# Shaping a minibinder against a Ferrovibrio terrae NUDIX hydrolase

A methionine stands out on one helix of the NUDIX hydrolase from Ferrovibrio terrae, a greasy side chain just beyond a run of acidic residues. That helix and its neighbouring loops were the site for a 67-residue minibinder.

Target sequence: MKTWRVRDRKLLYSTPRITLYRETVELPDGRIVDDYEQFDMKDFAIIFAQTTDGRVICERQYKHGLRKETLTLPGGQIEDGEDPLMAAQRELLEETGYSSGDWRPLGRFKTHANQGGATVYYFEARHCRLTAAPASGDLEDIQIELFPGAAVTAAARNGEFGVVADLAAIMLATMGNS

Starting binder sequence: GGEEALRWLRRVLEAYKKGEVSLRELYKALTEVWEKVKKNDEQARSWLQILAEVIRWRKENGLASKR

A model of the two together, with the target as the first chain:
């Protein structure tokens, strides 16, 4: 196995949203790189959620990183000590009012291969039903839109989902469909 | 069984509201009880009501996460 060894790690910057480090790493051949940045952000979950009639629960909201409104899937940060599936259930309920008893993990992935970032936990929720009024609505104005499955795929292809993590969820959830 | 677990979870929630239990402890309790109740429709609904209460309480008290 060709792993690198972390010889030293300096904290450069830390807020509740992001922590940045500079690492000194030793490569497998013995070379030392002493300025290799790493950063952490909160892990998060994304849910490909389908109603009982098979429509996909999508959101329309402003995303500041894009500087515009975009389609997104339900999702959000995993809180300290929170199991990723628990977070997915909480975020789906909080943002949309929907819940489900039928969950399937789709995988977990790092956002940044070289610098770390966050781990994204993907889930599919089937047979979602409206169970409560949405409780969120703080900083973000979220509009719920229900799409037939084919329309979600078309919207993804047309660039209407502006966030790569949401595209990955759609792909993972639909890869076996032919 | 599941009814005892739900009663316990409600006590954990009340302790959390009083600052006697951390958010980490509350989420751990929610996860553990979900595993016990998820296959019983009535108990799963009760669990969801507790989760909805947690969400509302945190929002009303300015503790909800910002996206």
């Amino acid at each position: 196995m060709k792993t690198w060894r972390v010889r030293d790690r300096k904290l450069l910057y830390s807020t509740p949203r992001i922590t940045l480090y500079r690492e000194t790493v030793e490569l497998p051949d013995g070379r030392i790189v002493d300025d290799y940045e790493q950063f952490d952000m909160k892990d998060f979950a994304i849910i490909f959620a389908q109603t009982t009639d098979g429509r996909v629960i999508c959101e329309r909201q402003y995303k500041h990183g894009l500087r515009k409104e975009t389609l997104t899937l339900p999702g959000g940060q995993i809180e300290d000590g929170e199991d990723p599936l628990m977070a997915a259930q909480r975020e789906l309920l909080e943002e949309t009012g929907y819940s489900s008893g039928d969950w399937r993990p789709l995988g977990r992935f790092k956002t940044h291969a070289n610098q770390g970032g966050a781990t994204v936990y993907y889930f599919e929720a089937r047979h979602c039903r409206l169970t409560a009024a949405p409780a969120s609505g703080d900083l973000e104005d979220i509009q719920i839109e229900l799409f037939p499955g084919a329309a979600v795929t078309a919207a993804a292809r047309n660039g209407e989902f502006g966030v790569v993590a949401d595209l990955a969820a759609i792909m993972l959830a639909t890869m076996g469909n032919s | 069984g599941g009814e005892e677990a739900l009663r316990w979870l409600r006590r954990v929630l009340e302790a959390y509201k009083k600052g006697e239990v951390s958010l980490r402890e509350l989420y751990k309790a929610l996860t553990e009880v979900w595993e016990k109740v998820k296959k019983n429709d009535e108990q799963a609904r009760s669990w969801l009501q507790i989760l909805a209460e947690v969400i509302r309480w945190r929002k009303e008290n300015g503790l909800a996460s910002k996206r």

All structures and outcomes here were computed rather than measured, with each mutation judged by how favourable its predicted interface looked.

At the start, the binder's second helix met the target through Arg24, Tyr27, Leu30, Thr31 and Trp34, and its third through Trp47, Leu48, Leu51 and Ile55. The target's methionine, Met86, lay against both helices, while the binder's terminal Arg67 made polar contacts. Each candidate was made from the best sequence so far, called the working design.

## 1. Leu48Ala

Leu48, on the binder's third helix, rested against target Ser99 and was shortened to alanine. This was expected to enhance affinity greatly, and the candidate became the working design. Ala48 only grazed target Leu93, Ser99 and Thr131, but binder Tyr27 gained a hydrogen bond to target Glu79, and binder Leu51 reached target Gln89. Leucine's shape may have kept the helices from settling.

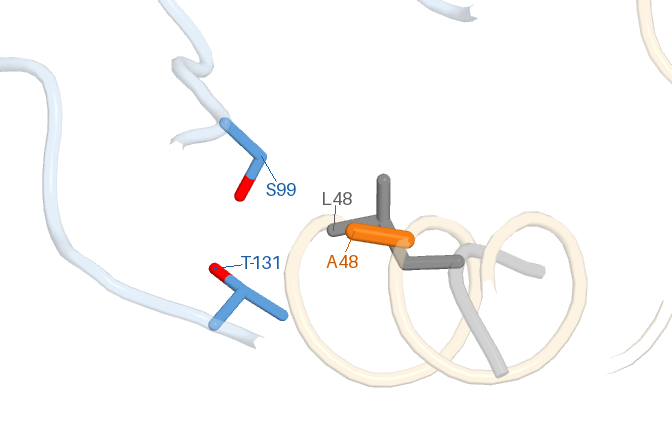
Leu48Ala near target Ser99 and Thr131, with the old side chain gray, the new one orange and target residues blue. Each close-up shows one of several predicted models, with close polar atoms joined by dashes; some don't hold up in repeat predictions, and the text doesn't count them.

## 2. Arg24Leu and Leu30Val

Two residues changed on the binder's second helix: Arg24, which lay against target Gly81, and Leu30, which touched target Met86. The pair was expected to hurt badly and was dropped. Neither new side chain could be placed reliably, so the contacts offered no explanation and neither mutation could be singled out.

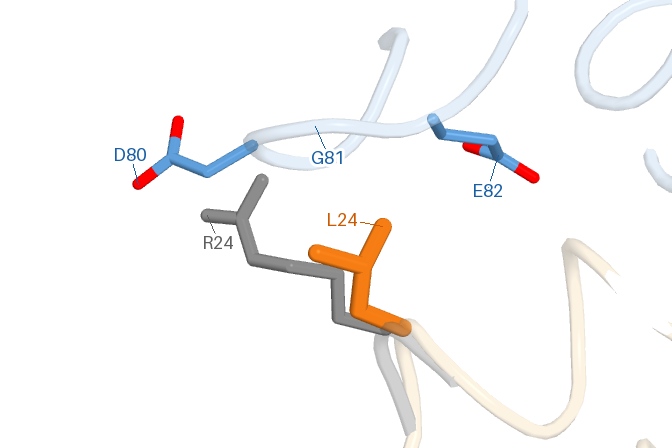
Arg24Leu beside target Asp80, Gly81 and Glu82.

## 3. Trp34Leu and Lys59Gln

Binder Trp34, spanning target Gln89, Gly101 and Trp103, became leucine. Binder Lys59, which touched target Ala135 and hydrogen-bonded to the backbone of Ser136 next to it, became glutamine. A large loss of affinity was expected, and the working design stood. Leu34 merely brushed target Gln89, while Gln59 bonded to the backbone of target Ala135. Losing the broad indole ring was a plausible cause, though it was not tested alone.

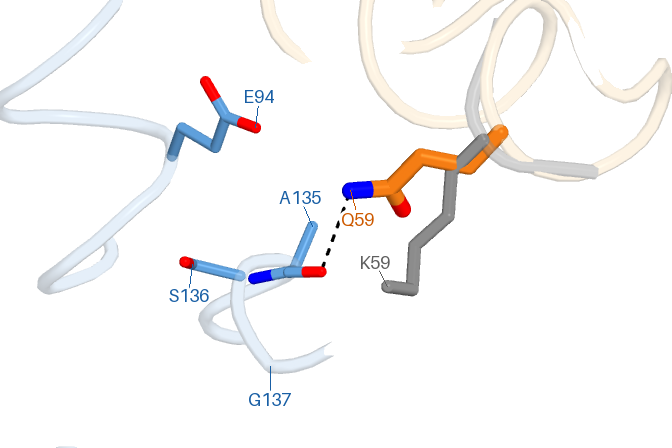
Lys59Gln with target Glu94, Ala135, Ser136 and Gly137.

## 4. Arg24Ile

Binder Arg24, in contact with target Gly81, was replaced by isoleucine. The mutation was expected to reduce affinity and was not kept. Ile24 made only glancing contact with target Asp80, and binder Ala52 lost touch with target Leu93. In this version of the binder, the shorter, branched side chain perhaps sat poorly against the acidic loop.

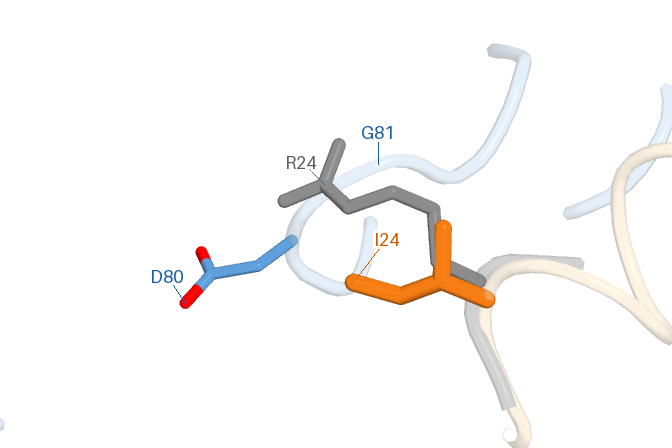
Arg24Ile next to target Asp80 and Gly81.

## 5. Arg45Ala and Ser46Ala

Alanines replaced two neighbours on the binder's third helix: Arg45, which sat near the like charge of target Arg129, and Ser46, which had no lasting contact. Predicted affinity hardly moved, so neither was retained. Neither alanine engaged the target steadily. Removing a repulsion sounds useful, but water may already have screened these flexible charges.

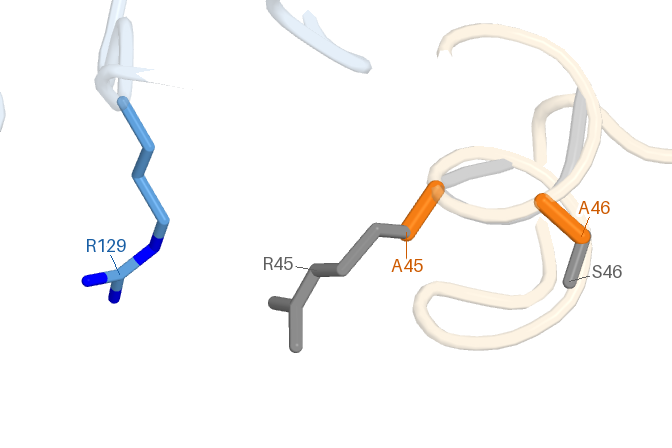
Arg45Ala and Ser46Ala with target Arg129.

## 6. Ala48Val

Binder Ala48, lightly touching target Leu93, Ser99 and Thr131, grew into valine. This was expected to make little difference, and alanine stayed. Valine pressed more firmly on the same residues, but binder Tyr27 lost its hydrogen bond to target Glu79, and binder Ala52 left target Leu93. Losses elsewhere may have cancelled the local gain.

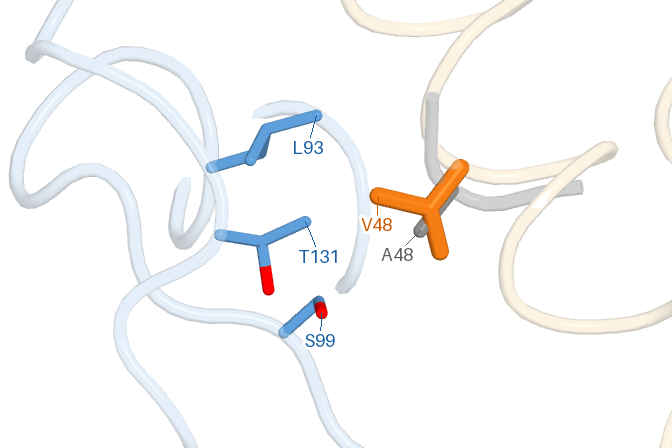
Ala48Val among target Leu93, Ser99 and Thr131.

## 7. Ala44Val

Ala44, on the binder's third helix, had no persistent contact with the target and was changed to valine. The mutation was expected to help, and it joined the working design. Val44 reached target Gly101, while binder Arg24 slipped off target Gly81 and binder Arg45 moved away from target Arg129. Glycine leaves its backbone exposed, and valine's extra methyl groups probably covered some of that surface.

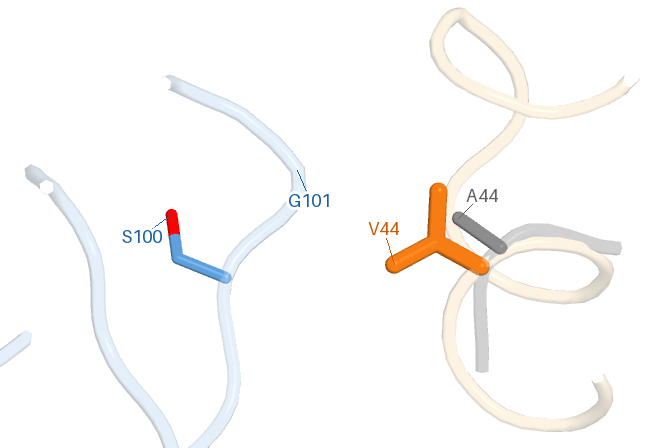
Ala44Val beside target Ser100 and Gly101.

## 8. Trp47Phe

Binder Trp47 lay across Met86 and Gln89 of the target helix. Exchanging it for phenylalanine was expected to reduce affinity, so tryptophan remained. Phe47 held target Met86 but not Gln89, and binder Tyr27 came away from target Arg90. The smaller ring apparently could not bridge neighbouring turns of the helix.

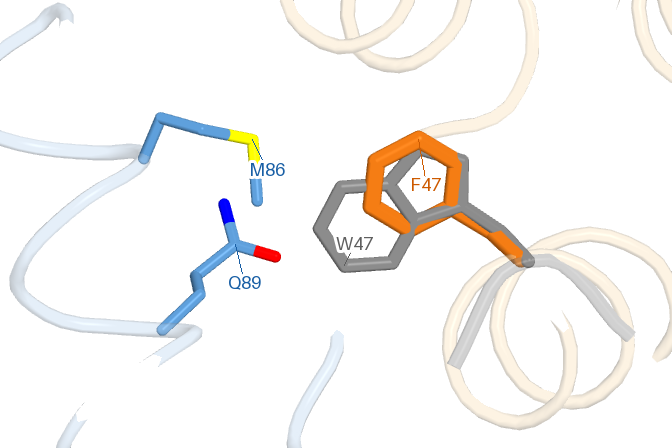
Trp47Phe with target Met86 and Gln89.

## 9. Ala48Met

Methionine took the place of binder Ala48, which still skimmed target Leu93, Ser99 and Thr131. Affinity was expected to fall sharply, and the candidate was set aside. Met48 lay on target Ser99 and Ser100; binder Val44 lost target Gly101, although binder Arg24 regained target Gly81. Like leucine, methionine may have brought bulk to this serine-bearing loop without suitable polar interactions.

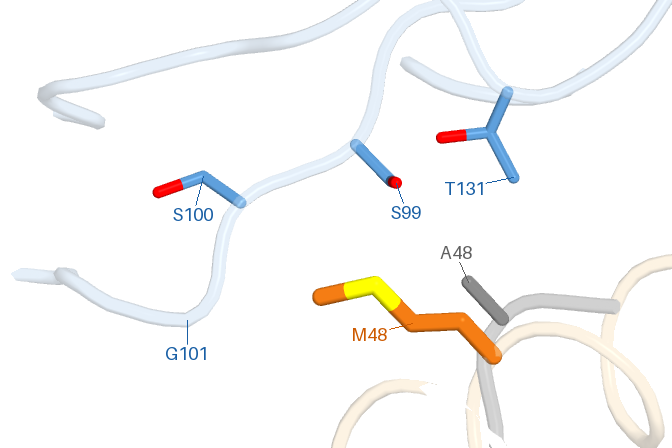
Ala48Met near target Ser99, Ser100, Gly101 and Thr131.

## 10. Lys39Gly and Ala48Tyr

Lys39, in a binder loop with no steady hold on the target, became glycine. Binder Ala48, with its faint contacts to target Leu93, Ser99 and Thr131, became tyrosine. Together they were expected to enhance affinity, and both entered the working design.

Tyr48 packed against target Gln89, Ser99 and Ser100, and hydrogen-bonded to the target's Ser100 backbone and Trp103. Gly39 stayed out of contact. Binder Val44 again lost target Gly101 as binder Arg24 regained target Gly81, so those shifts alone could not explain methionine's result. A flat ring with a polar tip probably suited this spot, though a contribution from the more flexible loop could not be excluded.

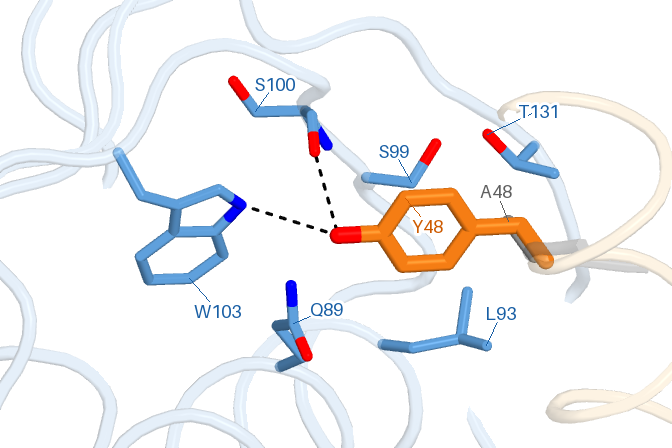
Ala48Tyr among target Gln89, Leu93, Ser99, Ser100, Trp103 and Thr131.

## 11. Ile55Phe

Ile55, on the binder's third helix, sat against target Arg90, Leu93 and Glu94. Phenylalanine there was expected to hurt and was not adopted. The ring kept those partners and added target Ala135, but the hydrogen bond from binder Tyr27 to target Glu79 disappeared. Its extra bulk may have nudged the neighbouring binder helix out of position.

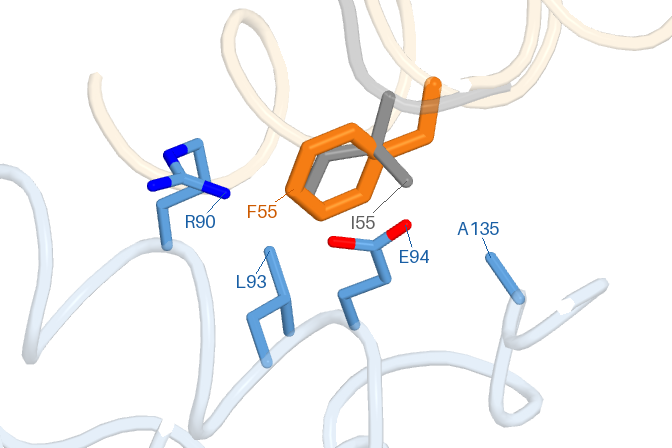
Ile55Phe with target Arg90, Leu93, Glu94 and Ala135.

## 12. Arg45Glu

Binder Arg45, by now without a regular target partner, had its charge reversed. No real change in affinity was expected, and the working design kept arginine. Glu45 only just reached target Thr131. As with the earlier alanine, this position seemed too peripheral for its charge to matter.

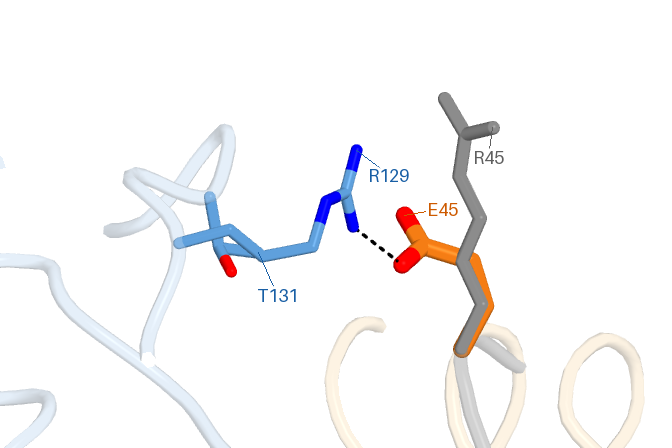
Arg45Glu near target Arg129 and Thr131.

## 13. Leu23Ile and Lys59Gln

Binder Leu23, which grazed target Glu79, became isoleucine, and binder Lys59, resting on target Ala135, became glutamine. The expected effect was neutral, and neither was carried forward. Ile23 had no stable contact, while Gln59 hydrogen-bonded to the backbone of target Ala135. Binder Arg58 and Arg67 gained salt bridges to target Glu79 and Asp138, respectively. Tolerance of Gln59 here suggested that Trp34Leu had been the costly part of candidate 3.

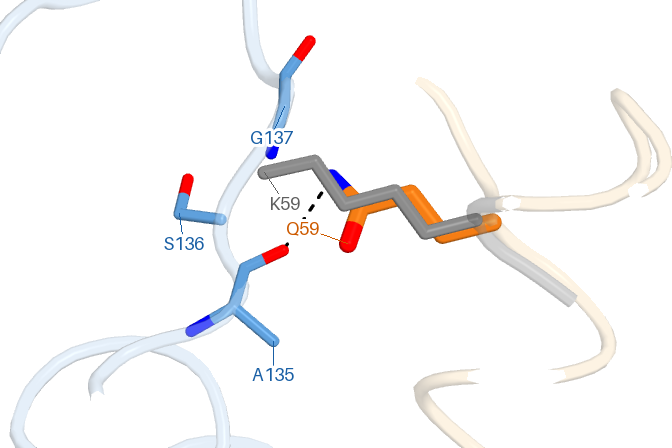
Lys59Gln beside target Ala135, Ser136 and Gly137.

## 14. Leu51Tyr

Binder Leu51 occupied the middle of the interface, among target Met86, Gln89, Arg90 and Leu93. Tyrosine was expected to reduce affinity severely, so leucine stayed. Tyr51 hydrogen-bonded to target Glu82 and the Met86 backbone and packed against Met86 and Arg90, but gave up Gln89 and Leu93. Binder Tyr27, Leu30 and Ile55 lost their respective contacts with target Arg90, Met86 and Leu93. Despite some new contacts elsewhere, the large ring probably disrupted the central packing.

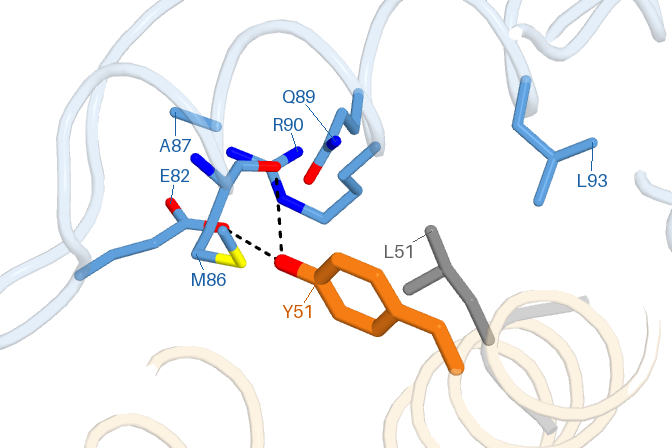
Leu51Tyr among target Glu82, Met86, Ala87, Gln89, Arg90 and Leu93.

## 15. Lys66Arg

Lys66, in the binder's tail, brushed target Leu139 and was swapped for arginine. Predicted affinity stayed about level, leaving the working design unchanged. Arg66 lay more fully on target Leu139 but approached the positive charge of target Arg17, and these effects may have offset each other.

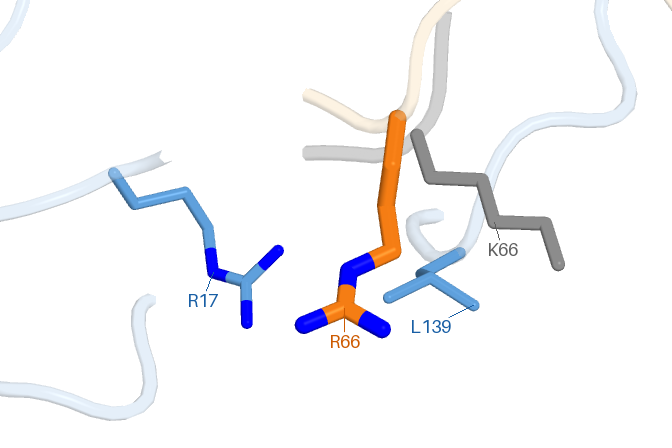
Lys66Arg with target Arg17 and Leu139.

## 16. Arg24Ile

Isoleucine again replaced binder Arg24, which now touched both Asp80 and Gly81 of the target. This time it was expected neither to help nor to hurt, and arginine was retained. Ile24 preserved both contacts, whereas in candidate 4 it had scarcely reached the loop. The intervening mutations may have seated the binder differently, changing the cost of the same substitution.

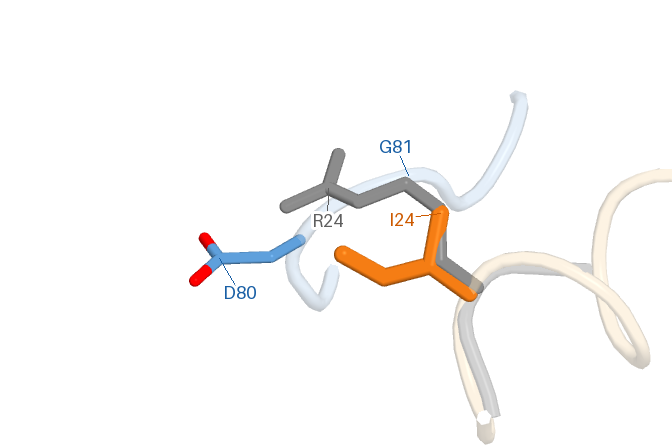
Arg24Ile alongside target Asp80 and Gly81.

## 17. Leu51Val and Arg67Gln

Binder Leu51, against target Met86, Gln89, Arg90 and Leu93, was trimmed to valine, while binder Arg67, salt-bridged to target Glu140, became glutamine. The pair was expected to leave affinity much as it was and was not taken up. Val51 kept all its partners but Gln89, Gln67 lay against target Gln77, and binder Tyr27 lost target Arg90. A smaller aliphatic residue apparently preserved enough of the core, and the tail's salt bridge seemed dispensable.

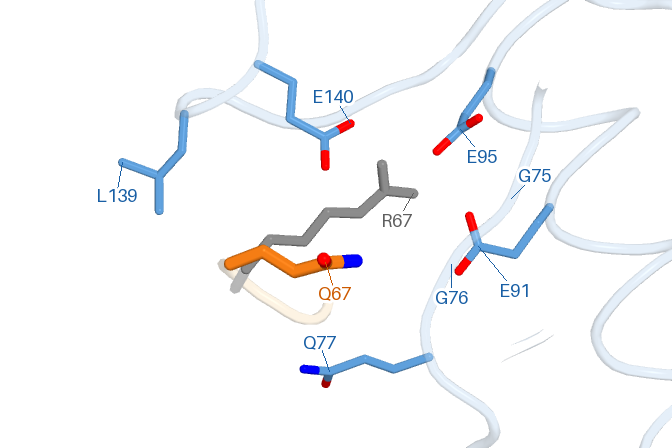
Arg67Gln with nearby target residues, including Gln77, Glu95 and Glu140.

## 18. Arg58Lys

Arg58, on the binder's third helix, made slight contact with target Glu79 and was changed to lysine. Little effect on affinity was expected, and the working design stood. Lys58 formed a salt bridge with that glutamate, but such a pair may repay little more than the cost of shedding water and fixing flexible side chains.

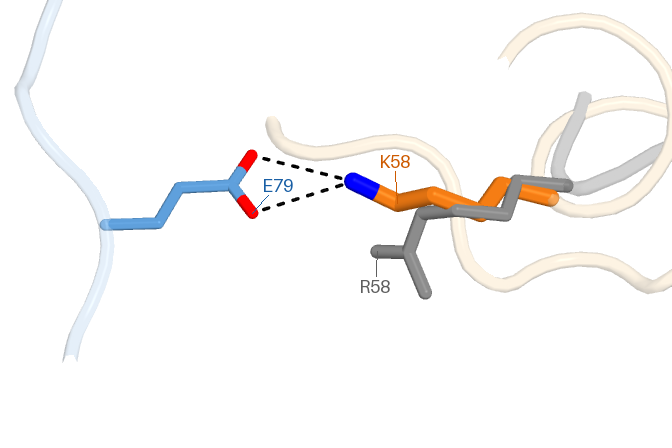
Arg58Lys next to target Glu79.

## The final design and what the target wants

The best design overall was candidate 10, which differed from the start by Lys39Gly, Ala44Val and Leu48Tyr. Together these were expected to enhance affinity greatly, and the interface was predicted with confidence.

Final binder sequence: GGEEALRWLRRVLEAYKKGEVSLRELYKALTEVWEKVKGNDEQVRSWYQILAEVIRWRKENGLASKR

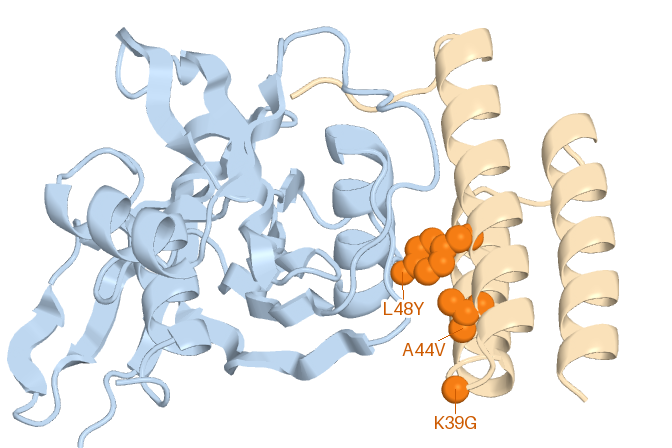
The whole final complex, with the target pale blue, the binder pale orange and side chains that differ from the start as orange spheres.

The predictions favoured a closely fitted nonpolar face over the target helix bearing Met86, Gln89, Arg90 and Leu93. On the binder, that meant aliphatic residues at 51 and 55, with Leu30 alongside, and broad tryptophan rings at 47 and probably 34. At one edge, binder Tyr27 hydrogen-bonded to target Glu79 and binder Thr31 touched target Asp83, though neither was varied.

Toward the target's Ser99 to Trp103 segment, the predictions preferred tyrosine at binder position 48, seen only together with Gly39. Alanine or valine also served there, whereas leucine and methionine fared poorly. Valine at binder position 44 was favoured when introduced, although its contact did not persist.

Changes at binder positions 45, 58, 66 and 67 made little predicted difference, and the effect at 24 depended on the rest of the design. The predictions argued against shrinking the binder's interface tryptophans, placing aromatic rings at 51 or 55, or trading central packing for extra hydrogen bonds.